# A minibinder interface with a glycosyl transferase family 28 protein

## The starting interface

The starting design is a helical minibinder of 76 residues. It lays its third helix across strands, loops and the C-terminal helix of its target, a glycosyl transferase family 28 C-terminal domain-containing protein from Acidobacteriota. All structures here are computed, and every binding outcome is a prediction drawn from a modeled interface, not a measurement.

Target sequence: MPVSAVAFYISGHGLGHASRQIAIINALGRIRPDVRVEIRTAAPAWLVEHTLQVPAQLTVLECDTGAMQRGSLAQDGLATLRAAAAFHQSLSKLADQEARELTASRARLVVGDVPPLAFAAAARAGVPSVAIANFTWDWIYEDYAADFPEYADLPAALRETYSPASAAWRLPMAGGFDGFALVVDLPWIAQRSRHDRVEARKRLGLPIERTAVLLYLGHYGVTGLQLAQHRDAPYTLVAAENSGVPQDDSSAHVHFVREAHLHACGLDYQDLVRAVDVVVTKPGYGIIAAAVANNTALLYTDRGRFREYGVLVDHMPRVLRCAHMENDVVTSRRWDDEVAHVLGLQRPQERPLVNGAEVAAGMIATFL

Starting design: SDSHDPNGEYTAPELIRMAKRLVRKFNAGKTVNIRLAEFLTERLRDARDSGEGTPELLFVLLQAATIFEDLKMEAQ

In silico complex, binder last:
């Protein structure tokens, strides 16, 4: 019998789509090492290289256009819709090309997170397909299209493009999915640390009894932080080396974690999340899921206009200790009161399952 | 006996119709029998493996398997 193949089409906009799909791929490889995995994405190659633990063929492919974040909110919405509409005009030709690749590789299943292209290509190739995501692009673009009537038809066109999918396996904190005839819910995709907090802190060189606060603001989110003001704070700031936090006199008190240091300690980034008490972050599915899995509190910032944000912030208090910090507070002073407040909250009673990668892998394997 | 055995072999078109009914019931929020979802998943897989894996059959096979795994997860 020919080897079964599964093709993953992954949006390349941000790191969250690829990170969770790679977790599924790793879980699939553990239970079905005989399955050939193909990955089609424009997500950064370093992310795939650092997180993929099983054989897979990577093809660089721009699967969709995501959302623009470089202008005013109105300019970003219009630019987003223009790019998506232009890409959609080429969709039929791209789907024909991709369908030939799926046929040549003898793919048995297409997984999309969540480019419409994946489902158009699968339909043309006669291959069943599933979406695995917490939102769909028609739902995101519908919000922007409310301001730009010339793009009012784009969300419906995307829903039609999703409609050949066999199912959507929907992640928590979800929006959209109107284009799918069958929708079932998955548990969270997140990784629990294998180490307790004390052990993780010892390996990282963090003080055992001092409050630790992780800066997880993304590359551009740390611009303008008054780092020197945190020198005498009742907490230790922690940052990844590649976080964009400057390594100069203003940050001499910051505990920097290099990727090489994590690896040398036998640790991954989920262990870092476990080791700290609080993460200061722009909210996204991935960091929220990591905090849920490792019982870490969040101080979350504002985010540009992106429809997912409201769903995230409405859901977070049910599953973890969290509080909002206004962006001017984030950048202008110490967070003594905010840190004390969030750590003083009662832990929510909800204890969600975080084995979504393993469940998804098992569902894929049952089909194959 | 003259009674029809409801558990006799089904043709691929019959399995597809049964799977489509299962999906409609599930989507309507009605109670769906986990053993029927299991049965359809297994029989549709057998039909695929015997050379009857048309795109329509593969579509409903994945849907039936999705429902079956969802019901198993809820039973835990």
């Amino acid at each position: 019998m020919p080897v079964s193949a599964v093709a993953f089409y992954i949006s390349g906009h941000g790191l969250g789509h690829a990170s969770r799909q790679i977790a599924i791929i790793n879980a699939l490889g553990r239970i079905r090492p005989d399955v050939r995995v193909e990955i089609r994405t424009a997500a950064p190659a370093w992310l795939v290289e650092h997180t993929l633990q099983v054989p897979a063929q990577l093809t660089v492919l721009e699967c969709d256009t995501g959302a623009m974040q470089r202008g005013s909110l109105a300019q970003d919405g219009l630019a987003t819709l223009r790019a998506a509409a232009a890409f959609h005009q080429s969709l039929s030709k791209l789907a024909d090309q991709e369908a030939r690749e799926l046929t040549a590789s003898r793919a048995r299943l297409v997984v999309g997170d969540v480019p419409p292209l994946a489902f158009a290509a699968a339909a043309r190739a006669g291959v069943p397909s599933v979406a695995i995501a917490n939102f769909t692009w028609d739902w995101i673009y519908e919000d922007y299209a409310a301001d730009f009537p010339e793009y009012a038809d784009l969300p419906a066109a995307l829903r039609e493009t999703y409609s050949p999918a066999s199912a959507a396996w929907r992640l928590p904190m979800a929006g959209g999915f109107d284009g799918f005839a069958l929708v079932v819910d998955l548990p969270w995709i997140a990784q629990r640390s294998r180490h307790d907090r004390v052990e993780a802190r010892k390996r990282l060189g963090l003080p055992i009894e001092r409050t630790a606060v992780l800066l997880y603001l993304g590359h551009y989110g740390v611009t303008g932080l008054q780092l020197a003001q945190h020198r005498d704070a009742p907490y230790t700031l922690v940052a990844a080396e590649n976080s964009g936090v400057p390594q100069d006199d203003s940050s001499a008190h910051v505990h920097f974690v290099r990727e090489a240091h994590l690896h040398a300690c036998g640790l991954d980034y989920q262990d870092l999340v476990r080791a700290v008490d609080v993460v200061v972050t722009k909210p996204g599915y991935g960091i929220i899921a990591a905090a849920v899995a490792n019982n870490t509190a969040l101080l979350y910032t504002d985010r540009g206009r992106f429809r997912e944000y409201g769903v995230l912030v409405d859901h977070m208090p049910r599953v973890l200790r969290c509080a909002h910090m206004e962006n001017d507070v984030v950048t202008s002073r110490r967070w003594d009161d905010e840190v004390a407040h969030v750590l003083g909250l009662q832990r929510p009673q909800e204890r969600p399952l975080v084995n979504g990668a393993e469940v998804a892998a098992g569902m894929i394997a049952t089909f194959l | 006996s003259d009674s029809h055995d409801p558990n006799g072999e089904y043709t691929a078109p019959e399995l597809i119709r049964m799977a489509k009914r299962l999906v409609r019931k599930f989507n309507a929020g009605k109670t769906v029998n986990i053993r029927l979802a299991e049965f359809l998943t297994e029989r549709l897989r057998d039909a695929r493996d015997s050379g009857e894996g048309t795109p329509e059959l593969l579509f409903v096979l994945l849907q039936a398997a999705t429902i079956f795994e969802d019901l198993k997860m809820e039973a835990q």

At the center, binder Leu62 nestles among target Leu109, Pro128, Ser129, Val130, Ser166 and Phe367, flanked by binder Leu58, Phe59 and Leu61. Further along helix 3, Gln63, Thr66 and Glu69 hydrogen-bond to target Ser166, Trp169 and Thr366, respectively, and Met73 reaches target Pro187 and Val359. Binder helix 1 contributes Phe26 and Asn27 near target Ala181 to Val184, while helix 2 directs Arg45 and Arg48 toward the backbone of the target's C-terminal helix.

## The surface around target Pro128 and Phe367

Against the starting design, the L58F/L61F variant loses heavily on predicted affinity. In helix 3 of the original, Leu58 rests on target Pro128 and Leu61 on target Phe367. With phenylalanine at both positions, the binder has no reliable placement. The rigid rings may fit poorly where the smaller leucines lay, although their separate effects are unknown. Neither mutation is kept.

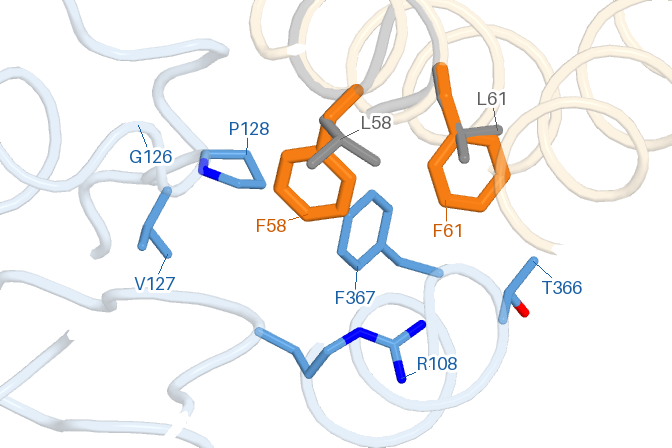
L58F and L61F are overlaid on the starting pose near target Pro128 and Phe367, with old side chains in gray, new ones in orange and target residues in blue. Throughout, dashed lines are the polar contacts of just the one model drawn; the discussion ignores those that don't recur across predictions.

The V32T variant is predicted to be strongly detrimental and is dropped. Val32 lies in a binder loop and makes no lasting contact with the target, yet the threonine version finds no dependable binding position. The contacts do not explain this. One possibility is that replacing a methyl group with a hydroxyl disturbs the binder's own packing.

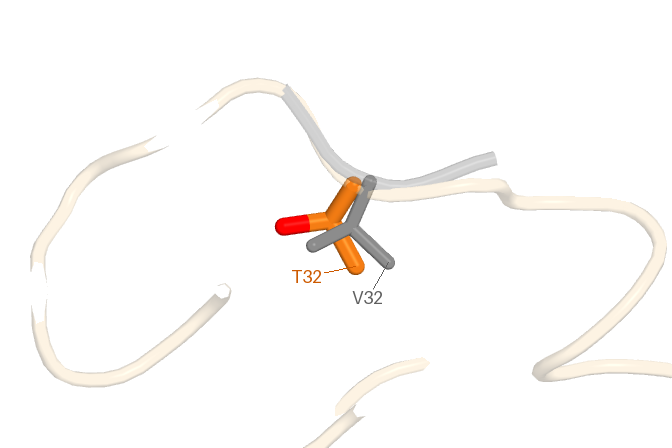
V32T is overlaid on the starting pose, with no target residue close enough to draw.

In models of the complex, the R48W/L62Y variant binds far less favorably than the starting design. Arg48, in helix 2, originally hydrogen-bonds to the backbone of target Phe367 despite the nearby positive charge of target Arg108, and Leu62 occupies the center of the interface. The variant's placement is uncertain. Tryptophan removes the charge repulsion, but any gain may be outweighed by loss of the arginine's bond or by crowding around the tyrosine. The starting design stands.

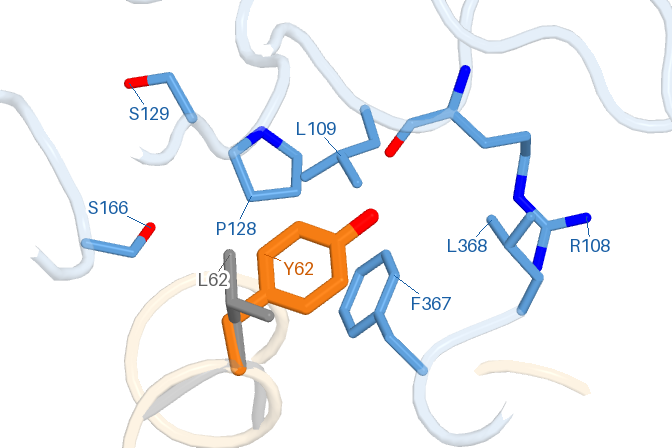
L62Y is overlaid on the starting pose among target Leu109, Pro128, Ser129, Ser166 and Phe367.

## Contacts near target Ser166, Ala181 and Val184

For the binder carrying N27E and F59I, predicted association is disfavored relative to the starting design. Originally, Asn27 in helix 1 hydrogen-bonds to the backbone of target Ala181, and Phe59 in helix 3 lies against target Ser166. The variant docks differently: Glu27 touches target Pro352 and Leu353 and bonds to the backbone of target Arg351 and Leu353, while Ile59 meets target Val184, Leu186, Val359 and Met363. These new contacts reflect a relocated binder and do not add up to a better interface, so the pair is discarded.

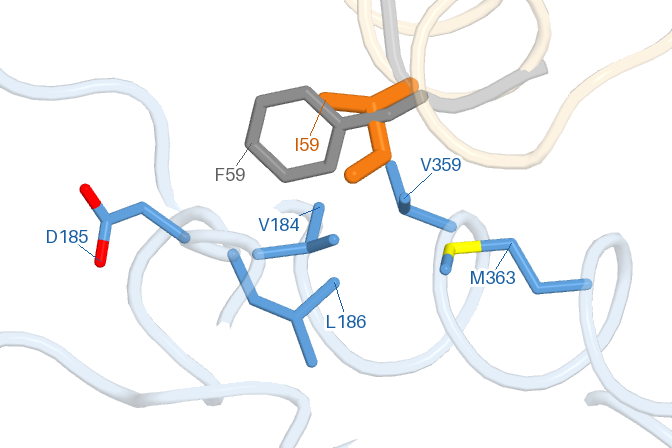
F59I is shown near target Val184, Leu186, Val359 and Met363, with the old binder overlaid on the new pose.

The L58Y/F59V variant loses to the starting design on predicted affinity by a wide margin. These neighbors in helix 3 previously touched target Pro128 and Ser166, respectively, and the mutated binder settles into no convincing arrangement. Tyrosine adds bulk, and beta-branched valine is generally a poorer helix former, so either could be responsible. Neither is retained.

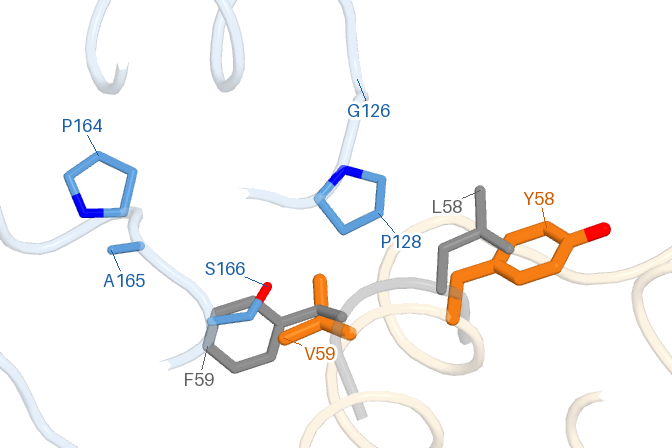
L58Y and F59V are overlaid on the starting pose near target Gly126, Pro128, Pro164 and Ser166.

For the P13A/D70Y variant, the computed verdict is strongly beneficial. Position 13, in helix 1, has no persistent target contact as either proline or alanine. Position 70, in helix 3, touches target Val184 before and after. Elsewhere, binder Leu44 gains contact with target Phe367 as binder Leu61 loses it, and binder Phe59 adds packing against target Pro164 and a backbone hydrogen bond to target Ser166.

An aromatic ring is plausibly a better partner for a nonpolar valine than a carboxylate, which is costly to strip of water. Removing proline may also steady helix 1, and the credit cannot be divided between the mutations. Both are carried forward in what is now the best design so far.

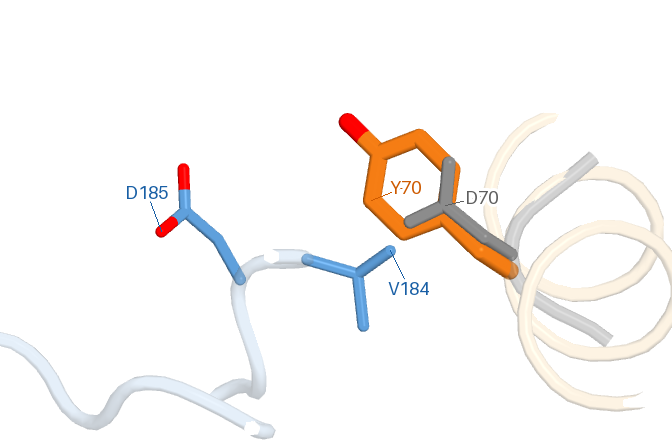
D70Y is shown beside target Val184 and Asp185.

In the modeled complex, the L58Y/Y70F variant binds far less favorably than the best design so far. Both helix 3 positions keep their partners, 58 on target Pro128 and 70 on target Val184, so the contacts leave the decline unexplained. The cost could come from the larger ring at 58, the missing hydroxyl at 70, or both. Leu58 and Tyr70 stay.

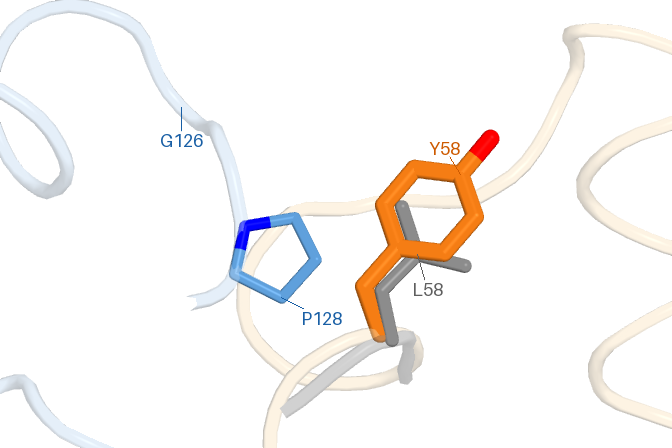
L58Y is shown beside target Gly126 and Pro128.

With F59W, predicted association is strongly disfavored relative to the best design so far. Binder Phe59 lies along target Pro164, Ala165 and Ser166. Tryptophan keeps the latter two contacts and the backbone bond to Ser166, but trades packing on Pro164 for a hydrogen bond to that residue's backbone. The result suggests that this target loop accommodates the large indole poorly, even with an added bond. The mutation is rejected.

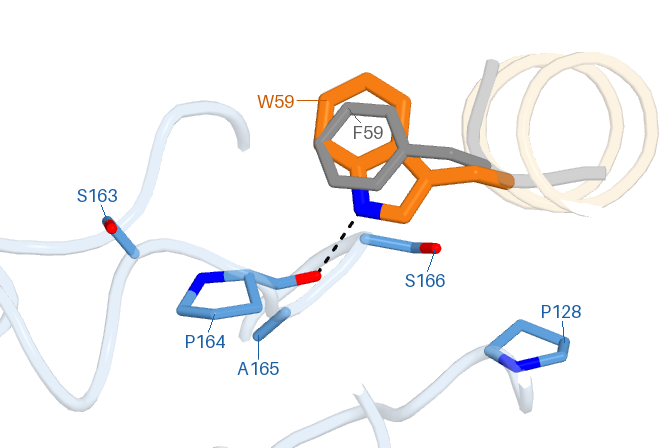
F59W is shown with target Pro128 and Ser163 through Ser166.

## Helix 2 and the flanks of the interface

Against the best design so far, the R45H/L58W variant loses substantially on predicted affinity. Arg45, in helix 2, only grazes target Thr366 in that design, whereas histidine packs against it and bonds to its backbone. Trp58 remains on target Pro128, as leucine did. However, binder Pro55 loses contact with target Gly126, and binder Thr66 loses its hydrogen bond to target Trp169. One or both mutations may shift helix 3 enough to outweigh the local gain, and neither is adopted.

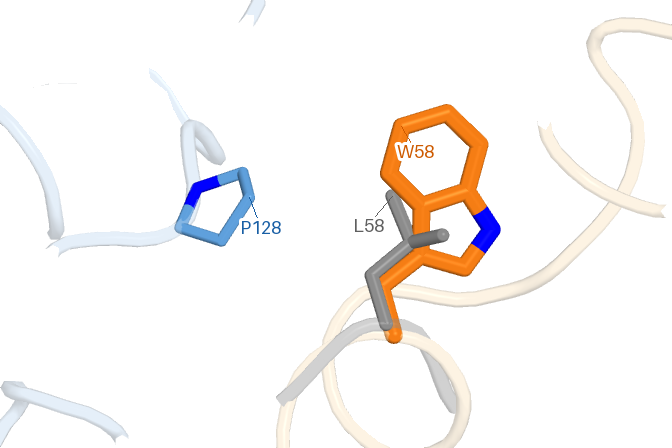
L58W is shown against target Pro128.

The R45K variant is computed to be strongly detrimental. Lysine, like arginine, merely brushes target Thr366, but binder Pro55 and Leu58 lose their contacts with target Gly126 and Pro128. Since the charge is unchanged, the shape or hydrogen bonding of arginine may help seat the binder, although the contacts at position 45 do not show how. Arg45 is retained.

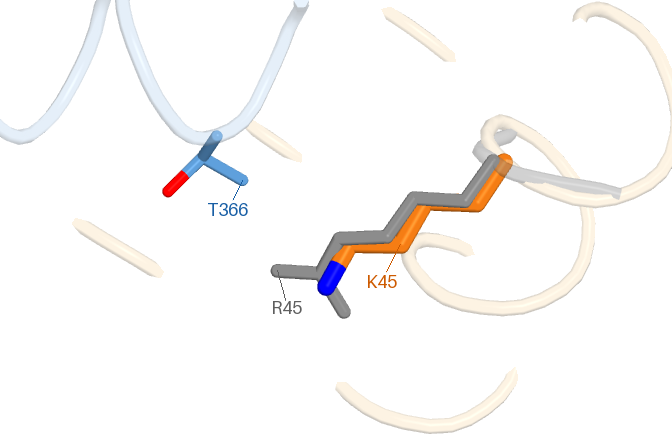
R45K is shown near target Thr366.

In models of the complex, the E74K variant binds about as favorably as the best design so far. Position 74, near the end of binder helix 3, has no steady partner on the target with either side chain, which probably explains why reversing its charge matters so little. The mutation is not carried forward.

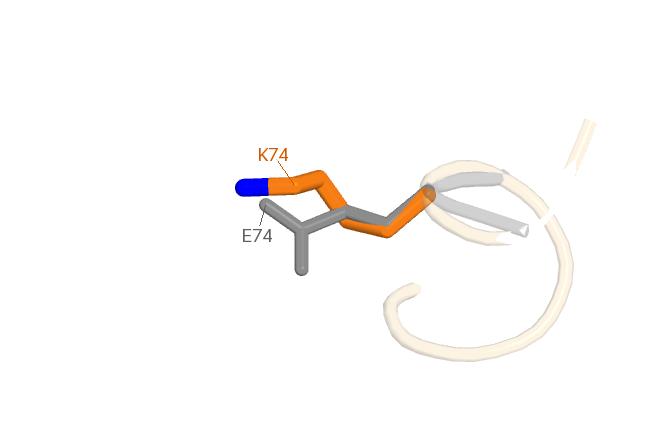
E74K is shown with no target residue near enough to draw.

For the binder carrying F26Y and R48D, predicted association is strongly disfavored. In the best design so far, Phe26 in helix 1 covers target Leu182 and Val184. Arg48 in helix 2 lies against target Arg108, Phe367 and Leu368, with hydrogen bonds involving backbone atoms to Arg108 and Leu368. The variant cannot be placed reliably. Aspartate would seem to complement target Arg108, but it is probably too short to replace arginine's contacts, and tyrosine brings a hydroxyl toward a nonpolar patch. The two effects are not separated, and both mutations are dropped.

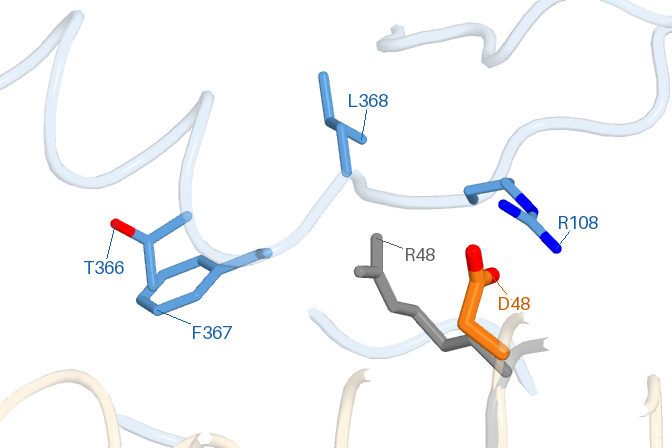
R48D is overlaid on the earlier pose near target Arg108, Thr366, Phe367 and Leu368.

## The central face, from target Pro128 to Leu182

The F26Q/L62V variant falls far behind the best design so far on predicted affinity. Before mutation, binder Phe26 contacts target Leu182 and Val184, and binder Leu62 contacts target Pro128, Val130, Ser166 and Phe367. Afterward, no trustworthy binding arrangement emerges. A polar glutamine and a shorter valine could each weaken hydrophobic packing, and neither is kept.

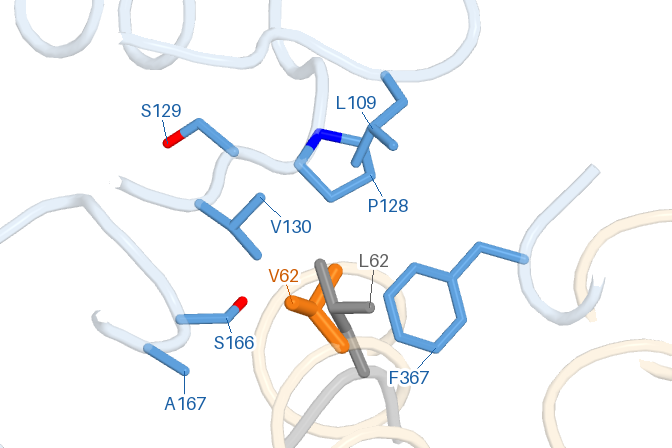
L62V is overlaid on the earlier pose among target Leu109, Pro128, Val130, Ser166 and Phe367.

The predicted verdict on the F59S variant is beneficial. Serine gives up the ring's packing along target Pro164 to Ser166 and makes a hydrogen bond to Ser166. Binder Asp49 gains a salt bridge with target Arg108, while binder Leu61 and Leu62 regain target Phe367 and Leu109, respectively. In exchange, binder Leu44, Leu62 and Thr66 lose their respective contacts with target Phe367, Val130 and Ala167.

A small polar residue may let helix 3 settle more comfortably against this loop. That reading fits the poor result with tryptophan and is compatible with the paired isoleucine and valine mutations. F59S joins P13A and D70Y in the best design so far.

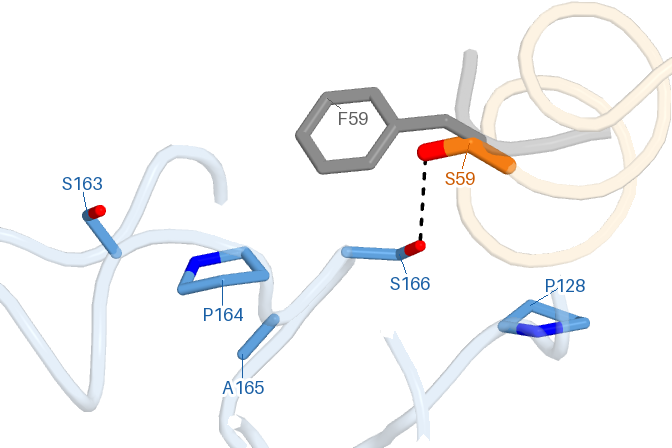
F59S is shown with target Pro128 and Ser163 through Ser166.

In the modeled complex, the I67T variant binds about as favorably as the best design so far. Ile67, in helix 3, rests on target Leu182, which the smaller threonine scarcely reaches. Binder Val23 comes into contact with that leucine and may make up the difference. Ile67 stays.

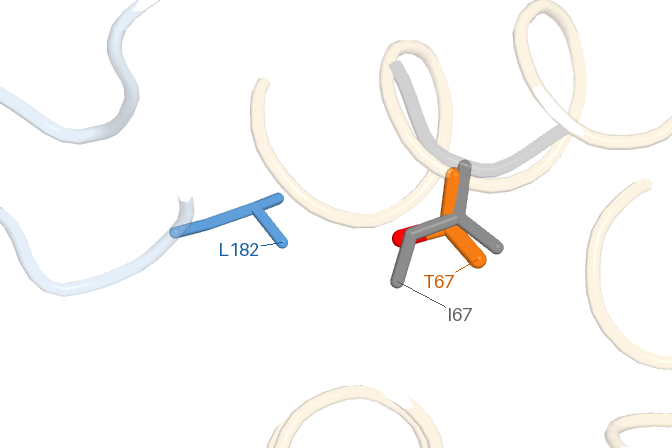
I67T is shown beside target Leu182.

## The complete interface

The best design overall carries P13A, F59S and D70Y. It is predicted to bind far better than the starting design, and its interface is modeled with confidence.

Final design: SDSHDPNGEYTAAELIRMAKRLVRKFNAGKTVNIRLAEFLTERLRDARDSGEGTPELLSVLLQAATIFEYLKMEAQ

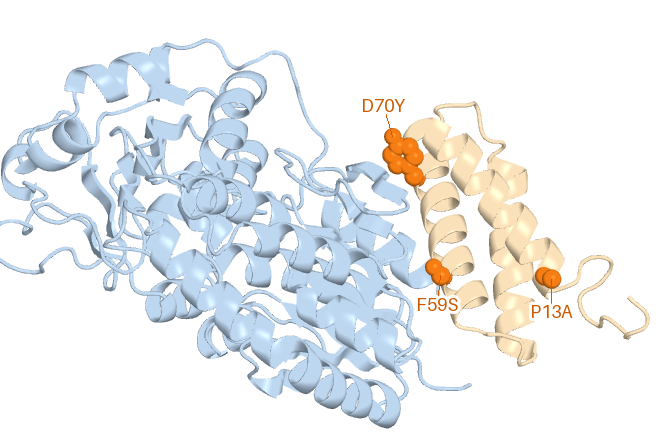
The final complex is shown with the target in pale blue, the binder in pale orange and the side chains introduced by P13A, F59S and D70Y as orange spheres.

The predictions favor a binder whose third helix spans two largely nonpolar patches. Leucines at binder positions 58, 61 and 62 cover the patch around target Leu109, Pro128 and Phe367. Binder Phe26, Thr66, Ile67 and Tyr70 cover target Leu182 and Val184, and binder Met73 extends the contact to target Pro187 and Val359. The support for tyrosine at 70 comes jointly with alanine at 13.

Around these patches, the models favor specific polar contacts. A small serine at binder position 59 joins Gln63 in bonding to target Ser166, while binder Thr66 and Glu69 bond to target Trp169 and Thr366, and binder Asn27 to the backbone of target Ala181. In helix 2, arginines at 45 and 48 reach the target's C-terminal backbone, and Asp49 pairs with target Arg108.

The predictions argue most directly against tryptophan at binder position 59, lysine at 45 and threonine at 32, even though the last lies outside the interface. Aromatic residues at 58, 61 or 62, valine at 62, and replacements of Phe26, Asn27 or Arg48 also fare poorly, but are seen only in paired mutations. Threonine at 67 and lysine at 74 are tolerated without a predicted gain.